Scientist: A phenylalanine sits on a helix of KLLA0E24663p, our target from Kluyveromyces, in a site that also takes in nearby strands and a loop lysine. The binder is an antibody Fv.

The target sequence is: MGNTKDLNQLRRKLPTVKTFSHDKIKTTIYVKSSSPYISVVKRTNRFLSNLHRRKSEYITLLGMGKAVFKTLSVAAHFNTMGDYKVDILTKTLDVLDEVFADDGKDEDGNEVSTEDRETELTKRTLSGVEVRISPV

The starting design is: VH: QVQLVQSGAEVKKPGASVKVSCKASGYTLTSHWLSWVRQAPGQGLEWMGVILTGNLMLYAQKLQGRVTMTTDTSTSTAYMELRSLRSDDTAVYYCARYDDKRLDVWGQGTTVTVSS VL: DIQMTQSPSSLSASVGDRVTITCRASEDIDKELSWYQQKPGKAPKLLIYAADNLQTGVPSRFSGSGSGTDFTLTISSLQPEDFATYYCQQLVSLITFGQGTKLEIK

Predicted structure:
């Protein structure tokens, strides 16, 4: 019951966010929950060092769901350095989940392979934080 | 013997502001994040926001624009100010220390009553 | 935001009973869940953190379990001083508390 229901519920999460412009892409870090803290810090430093080449006055970290506290920890790091202005806002984002729309069995009761399963899109909201970092 | 001691009860009218203090002892106030949590009569707990290290604040979206959280390191005291009070802001307000993914130490609570 | 749903909303039990309270998260929070006890007129008190770790000074009759979306707080042998409301809390995406479970002792 529970195991089949869990497998039948979610195939994958799909982003619903609008396409970013080139400068937005180069100034925005989408923090993954799986990324090591130090990797995010290093990437943030690289984005900050290149910021003068972009039209944006700040870089952005987006931390959604499981990535929130890592993102806040990175924000606190840069804020305590004294070289940066850091702003944080709560943010919500619509997420599309591709979920299975069948019971995972064919007409004979045999299991259907994942690629042959029927799917549908469902929408939910995901909470998170947006961090903006700029030179002082 | 980490302790958070809050200021006393307040009675306010709608439209006023309230500023609740939270004095830390037994640790360095700025070494930990500090959350504010409130509880309306007969209701559950509601997170209001957090003061991060380096005096960086994040507020619950519902309260953005009405709340300001600050610290005074010389007195080891954190503050939460809620403006434009409404009757549904009547609650007990708590400060709570964030430590290693938990709210491990809580203040005793400050009752704020908003009535006309 | 991550919604936390507790069950039951209230229950009554006798001293010595084994009591189980559940908490369901609206999405996977791994083991990032805490349990709190609150007695009338008092601040909440941390019991369990990271789903199954007992906070220092909390009696061993309290235990937690679970991972993902379903979590359980267990009191193995209920004592009279366990009359309280119990809250679960996630710390994955901001902070969200469950609505509480009121435990009444006969």
């Amino acid at each position: 019951m529970g195991n089949t229901k869990d497998l039948n519920q979610l195939r994958r999460k799909l982003p619903t966010v609008k396409t970013f412009s080139h400068d937005k892409i180069k100034t925005t870090i989408y923090v993954k929950s799986s990324s090591p803290y130090i990797s995010v810090v290093k990437r943030t430093n690289r984005f900050l060092s290149n910021l003068h080449r972009r039209k944006s006055e700040y870089i952005t970290l987006l931390g959604m769901g499981k990535a929130v506290f890592k993102t806040l920890s990175v924000a606190a790091h840069f804020n305590t350095m004294g070289d940066y202005k850091v702003d944080i806002l709560t943010k919500t984002l619509d997420v599309l989940d591709e979920v299975f729309a069948d019971d995972g069995k064919d007409e004979d009761g045999n299991e259907v392979s994942t690629e042959d399963r029927e799917t549908e899109l469902t929408k939910r909201t995901l909470s998170g934080v947006e961090v903006r970092i700029s030179p002082v | 013997q980490v302790q958070l001691v809050q200021s006393g009860a307040e009675v306010k009218k709608p439209g006023a502001s309230v500023k609740v203090s939270c004095k830390a002892s037994g640790y360095t106030l700025t070494s930990h994040w500090l959350s504010w949590v409130r509880q309306a009569p007969g209701q559950g707990l509601e997170w209001m926001g957090v003061i991060l290290t380096g005096n960086l604040m994040l507020y619950a979206q519902k309260l953005q624009g009405r709340v300001t959280m600050t610290t005074d390191t010389s007195t080891s005291t954190a503050y939460m100010e809620l403006r434009s009070l409404r009757s549904d802001d009547t609650a007990v307000y708590y400060c709570a220390r964030y430590d290693d993914k938990r709210l491990d130490v809580w203040g005793q609570g400050t009752t704020v009553t908003v009535s006309s | 935001d991550i919604q936390m749903t507790q069950s039951p909303s209230s229950l009554s039990a006798s001293v010595g009973d084994r009591v189980t309270i559940t908490c369901r998260a609206s999405e996977d929070i791994d083991k990032e869940l805490s349990w709190y006890q609150q007695k009338p007129g008092k601040a909440p008190k941390l019991l369990i953190y990271a789903a199954d770790n007992l906070q220092t000074g909390v009696p061993s009759r309290f235990s937690g379990s679970g991972s993902g979306t379903d979590f359980t707080l267990t009191i193995s042998s209920l004592q009279p001083e366990d009359f309280a409301t119990y809250y679960c809390q996630q710390l994955v995406s901001l902070i969200t508390f469950g609505q509480g479970t009121k435990l009444e002792i006969k």

How do they meet?

Colleague: Every structure and binding effect here is computed rather than measured. Binder residues carry HC or LC, for heavy or light chain, and the rest are the target's. Numbering is sequential along each chain.

That phenylalanine, Phe69, lies against HC Trp33, HC Tyr98 and LC Leu91. Leucines in CDR-H2 cover helix residue Leu72 and strand residues Val86 and Ile88. LC Asp28 and LC Asp30 form salt bridges with the lysine, Lys66, and LC Glu27 pairs with Arg124.

Scientist: Is the candidate with LC Val92Phe and LC Ser93Met predicted to bind worse than the start?

Colleague: No, it is about equivalent. In CDR-L3, LC Phe92 keeps the valine's contact with Lys66 and adds Gly65. LC Met93 trades the serine's Gly65 contact and hydrogen bond to the Ser127 backbone for packing against Val68, Ser127 and Gly128. Elsewhere, the Arg124 salt bridge goes, and HC Leu58 leaves Thr90 and Val129. Gains and losses may cancel. The start remains our template, the best design so far.

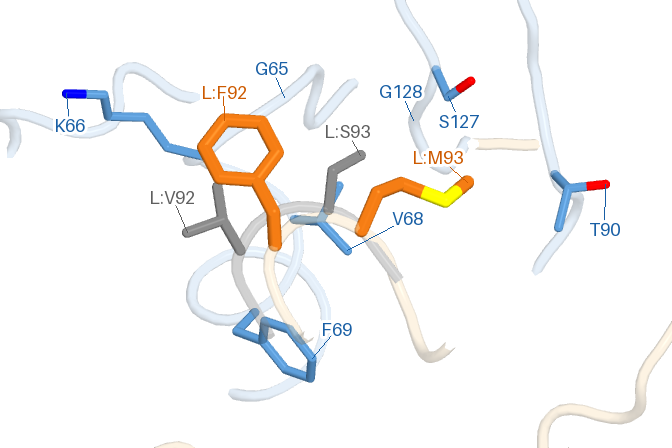
LC Val92Phe and LC Ser93Met near Gly65, Lys66, Val68 and Ser127, with old side chains gray, new ones orange and target residues blue. In every panel, a dashed line is a polar contact in that particular model; a bond that most other predictions lack is treated as absent in the text.

Scientist: Briefly: HC Leu56Ile with LC Asp30Glu, and predicted binding?

Colleague: They impair it. HC Ile56, in CDR-H2, retains Asn79, Val86 and Ile88 but loses Ala75, and HC Leu58 slips off Ile88. In CDR-L1, LC Glu30 only grazes Lys66, where aspartate makes a salt bridge. Both swaps preserve chemical character, so geometry probably matters at one position or both.

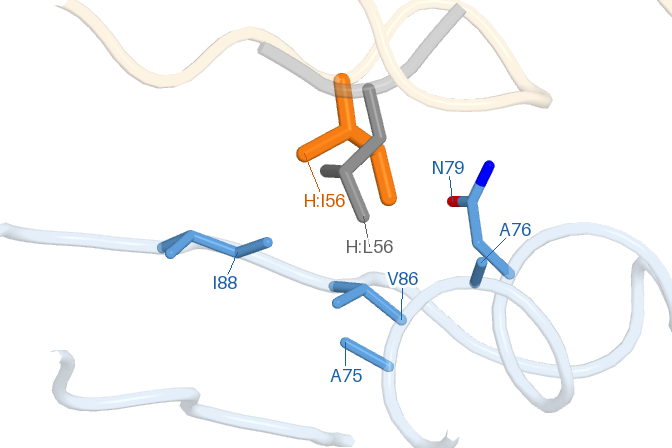
HC Leu56Ile beside Ala75, Asn79, Val86 and Ile88.

Scientist: Do HC Leu52Trp and HC Thr53Phe make this binder stickier?

Colleague: No, it is predicted to be far less sticky. HC Trp52 meets Ala76 instead of Leu72, while HC Phe53 rests on Thr80, which the threonine only brushes. HC Trp33 loses Ser73, and the HC Gly54 backbone loses its hydrogen bond to Asn79. The aromatic rings may be too bulky for CDR-H2 to settle against the helix.

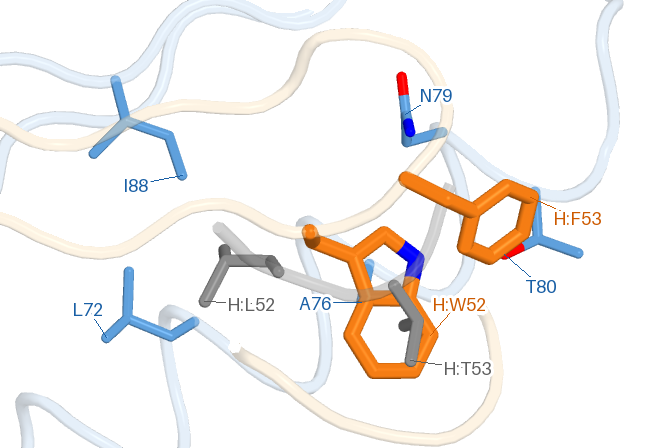
HC Leu52Trp and HC Thr53Phe with Leu72, Ala76, Asn79 and Thr80.

Scientist: Is the candidate with HC Leu56Asn and HC Tyr59Asp worse at binding than the template?

Colleague: Yes, far worse in the prediction. In the template, HC Leu56 lies among Ala75, Asn79, Val86 and Ile88, and HC Tyr59 skims Thr90. The candidate has no reliable placement, so its contacts are unknown. Polar asparagine plausibly suits that largely hydrophobic patch poorly, though the added charge could also hurt.

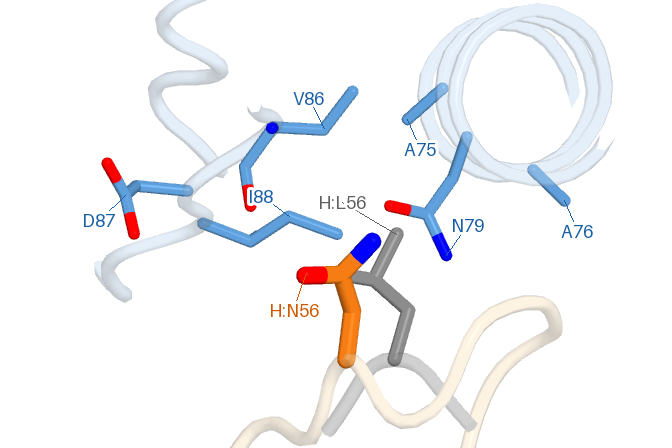
HC Leu56Asn laid onto the template's pose, near Ala75, Asn79, Val86 and Ile88.

Scientist: In short, what do HC Leu58Val and HC Tyr98Phe do to computed binding?

Colleague: They improve it, and this becomes the template. HC Val58 keeps Leu72 and Ile88 but gives up Thr90 and Val129. HC Phe98, in CDR-H3, stays on Phe69 without the hydroxyl. New hydrogen bonds join the HC Tyr59 backbone to Thr90 and HC Gln64 to the Thr90 backbone, and LC Leu94 gains Val68. The smaller valine may let the heavy chain approach the strand, but neither swap is tested alone.

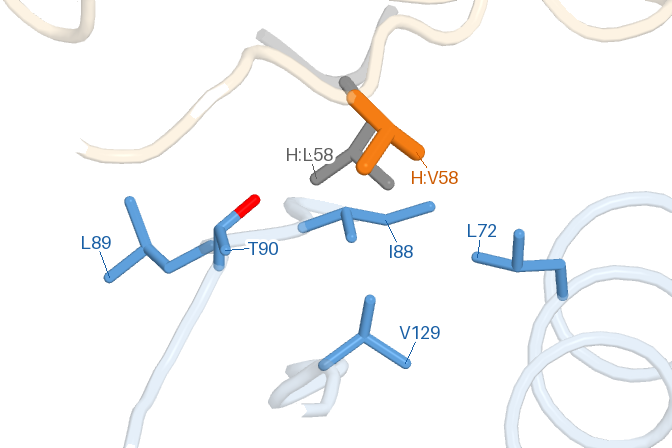
HC Leu58Val with Leu72, Ile88, Thr90 and Val129.

Scientist: Does HC Met57Ala make the binder stickier?

Colleague: Yes, stickier by prediction, so it joins the template. Methionine and alanine alike hardly reach Ile88, but framework residue HC Gln64 now packs against Thr90. This lone swap earns the credit, and its effect seems indirect: less bulk may help CDR-H2 and its neighbors sit along the strand.

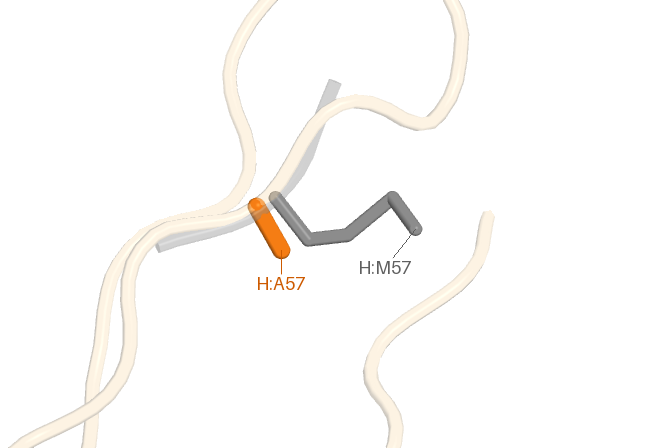
HC Met57Ala, with no target residue close enough to draw.

Scientist: Does the candidate with HC Ala57Ile and HC Phe98Leu bind worse than the template?

Colleague: Yes, it is expected to. HC Leu98 keeps only a glancing contact with Phe69, where the ring packs steadily. HC Ile57, like alanine, scarcely meets Ile88. LC Asp28 gains packing with Lys66, but HC Gln61 and HC Gln64 let go of Thr90. Lost aromatic contact, restored bulk at HC 57, or both could be responsible.

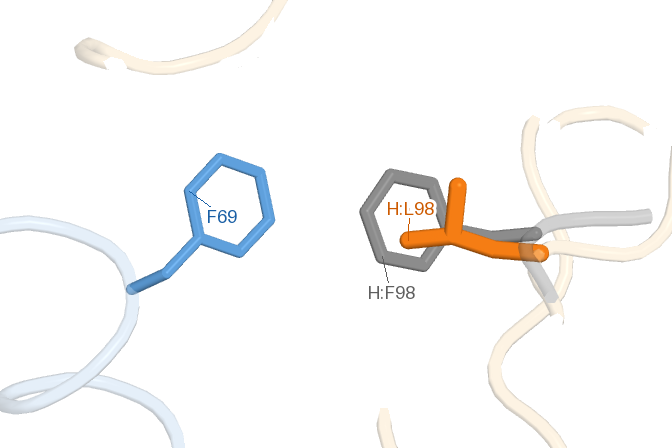
HC Phe98Leu beside Phe69.

Scientist: Briefly: HC Leu52Pro with HC Leu56Arg, and modelled binding?

Colleague: They impair it severely, and no dependable arrangement emerges. The original leucines cover Leu72 and the patch around Val86 and Ile88. Proline may distort CDR-H2, and arginine would bring a charge onto mostly nonpolar surface.

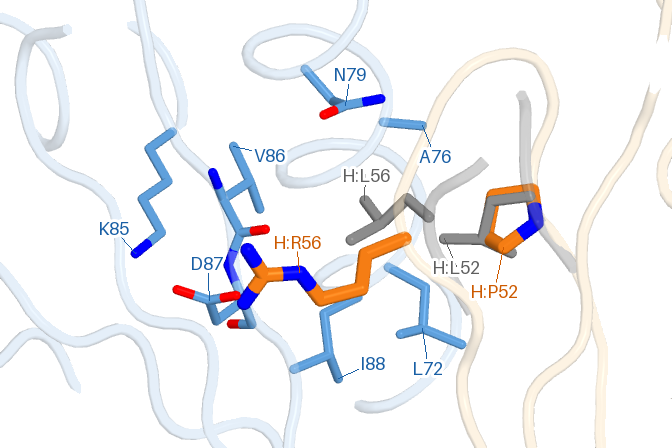
HC Leu52Pro and HC Leu56Arg laid onto the template's pose, near Leu72, Asn79, Val86 and Ile88.

Scientist: Do HC Trp33Phe and HC Leu56Asn make it stickier?

Colleague: No, much less sticky as computed, with a pose too uncertain to read. HC Trp33, in CDR-H1, spans Phe69, Leu72 and Ser73, which a smaller ring may not manage. Asparagine at HC 56 again accompanies a large drop, which casts suspicion on it without isolating it.

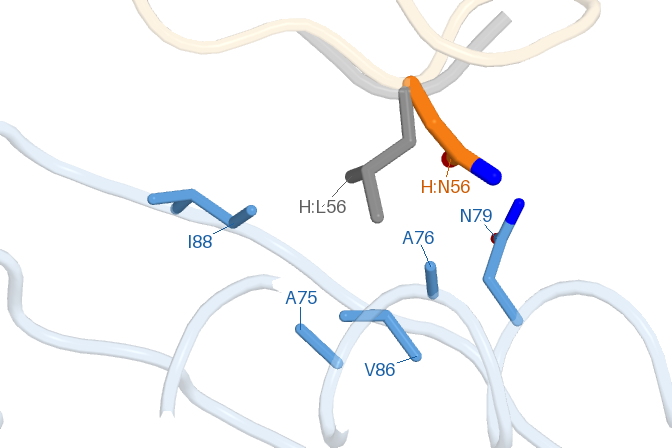
HC Leu56Asn laid onto the template's pose, beside Ala75, Asn79, Val86 and Ile88.

Scientist: Is the candidate with HC Leu56Phe and LC Val92Ser a worse binder than the template?

Colleague: Yes, it is predicted to be worse. HC Phe56 keeps the leucine's partners and adds Ala76, while LC Ser92 loses the valine's packing against Lys66. HC Lys101 gains Phe69, and HC Gln61 loses Thr90. The contacts don't settle which swap costs more.

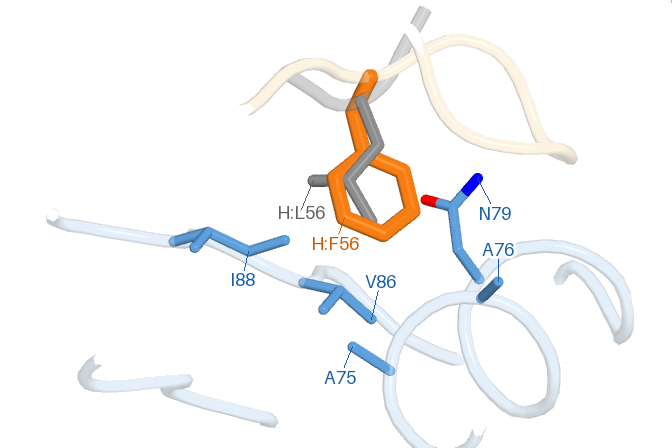
HC Leu56Phe among Ala75, Ala76, Asn79, Val86 and Ile88.

Scientist: LC Val92Asp with LC Ile95Pro, and expected binding?

Colleague: They improve it, and both enter the template. LC Asp92 turns simple packing against Lys66 into a salt bridge. LC Pro95 rests on Phe69, whereas the isoleucine has no steady contact. HC Lys101 also reaches Phe69, and HC Gln64 gains Leu89. LC Asp28 exchanges its Lys66 salt bridge for a hydrogen bond through its own backbone, and LC Ser93 loses its bond to Ser127. Charge pairing and a stiffer CDR-L3 may both contribute.

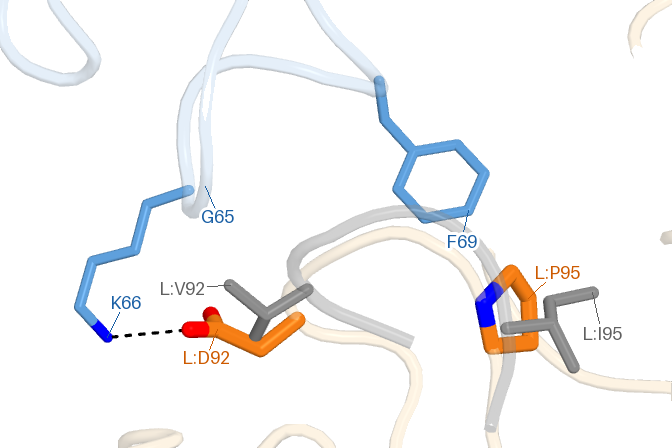
LC Val92Asp and LC Ile95Pro with Gly65, Lys66 and Phe69.

Scientist: Do HC Lys101Leu and LC Asp30Leu make the binder stickier?

Colleague: No, it is modelled as far less sticky, and it sits differently on the target. In CDR-H3, HC Leu101 meets Tyr37 and Ser73 instead of Phe69. LC Leu30 cannot form the Lys66 salt bridge and merely brushes Lys70 and the stretch from Ser33 to Pro36. Removing these charges may take away something that orients the antibody.

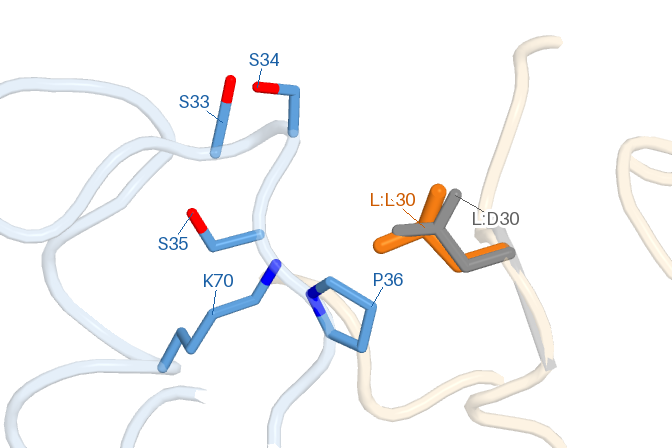
LC Asp30Leu near Ser33 through Pro36 and Lys70, with the old binder laid onto the new pose.

Scientist: Is the HC Leu29Ile candidate worse at binding than the template?

Colleague: No, the predictions make it about equivalent. This CDR-H1 position has no lasting target contact with either side chain, which probably explains the tolerance. The template keeps leucine.

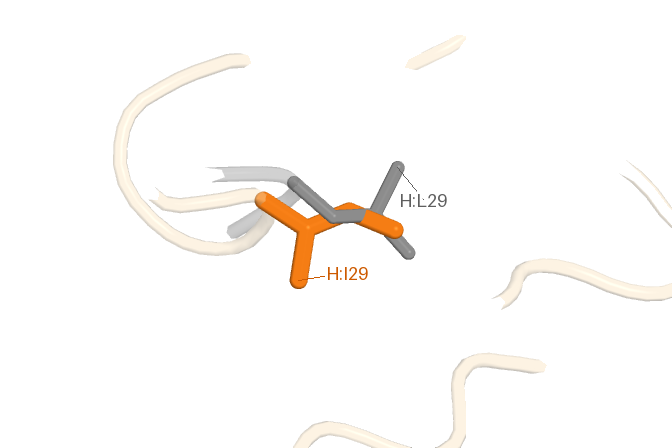
HC Leu29Ile, with no target residue near enough to show.

Scientist: Briefly: HC Ala57Ile with LC Asp28Glu, and predicted binding?

Colleague: They impair it. LC Glu28 keeps the backbone hydrogen bond to Lys66 and even adds a salt bridge. HC Ile57 still only grazes Ile88, while HC Trp33 loses Ser73 and HC Gln64 loses Leu89. Bulk at HC 57 is a reasonable suspect, since alanine beats methionine and both isoleucine candidates fall behind.

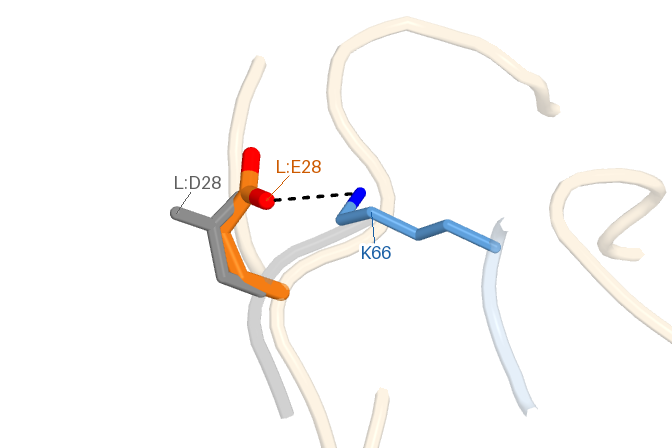
LC Asp28Glu beside Lys66.

Scientist: Do LC Glu27Met and LC Asp28Phe make it stickier?

Colleague: No, about equally sticky by prediction, so the template stands. LC Met27 gives up the Arg124 salt bridge and finds no regular partner. LC Phe28 keeps the hydrogen bond to Lys66, which uses the binder's backbone. Both of these CDR-L1 charges appear dispensable in this template.

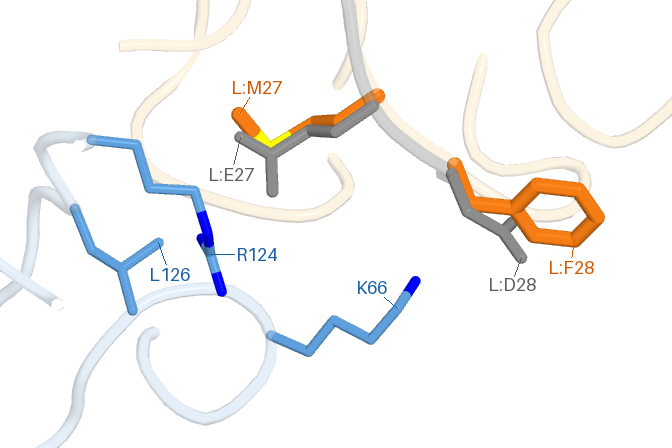
LC Glu27Met and LC Asp28Phe with Lys66, Arg124 and Leu126.

Scientist: Which design is best overall?

Colleague: The one carrying HC Met57Ala, HC Leu58Val, HC Tyr98Phe, LC Val92Asp and LC Ile95Pro. It is predicted to bind far better than the start, with a confidently modelled interface.

Its sequence is: VH: QVQLVQSGAEVKKPGASVKVSCKASGYTLTSHWLSWVRQAPGQGLEWMGVILTGNLAVYAQKLQGRVTMTTDTSTSTAYMELRSLRSDDTAVYYCARFDDKRLDVWGQGTTVTVSS VL: DIQMTQSPSSLSASVGDRVTITCRASEDIDKELSWYQQKPGKAPKLLIYAADNLQTGVPSRFSGSGSGTDFTLTISSLQPEDFATYYCQQLDSLPTFGQGTKLEIK

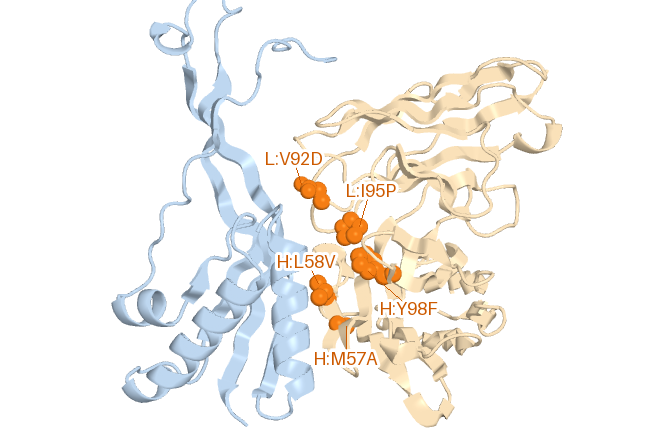
The whole final complex, with the target pale blue, the binder pale orange and side chains that differ from the start as orange spheres.

Scientist: So what does this target want from a binder?

Colleague: Most swaps come in pairs, so individual preferences are inferences. The predictions favor surrounding Phe69 with aromatic HC Trp33 and HC Phe98, joined by LC Pro95 and HC Lys101. Across Leu72, Val86 and Ile88, they favor moderate aliphatic side chains: leucine at HC 52 and HC 56, and valine at HC 58. A small residue at HC 57 seems to help the heavy chain engage Thr90. For Lys66, they favor aspartates at LC 30 and LC 92, while HC 29, LC 27 and LC 28 look more forgiving.

They argue against large rings at HC 52 and HC 53 together, polar or charged residues at HC 56, bulk at HC 57, shrinking the aromatics around Phe69, and stripping the charges from LC 30 and HC 101 together.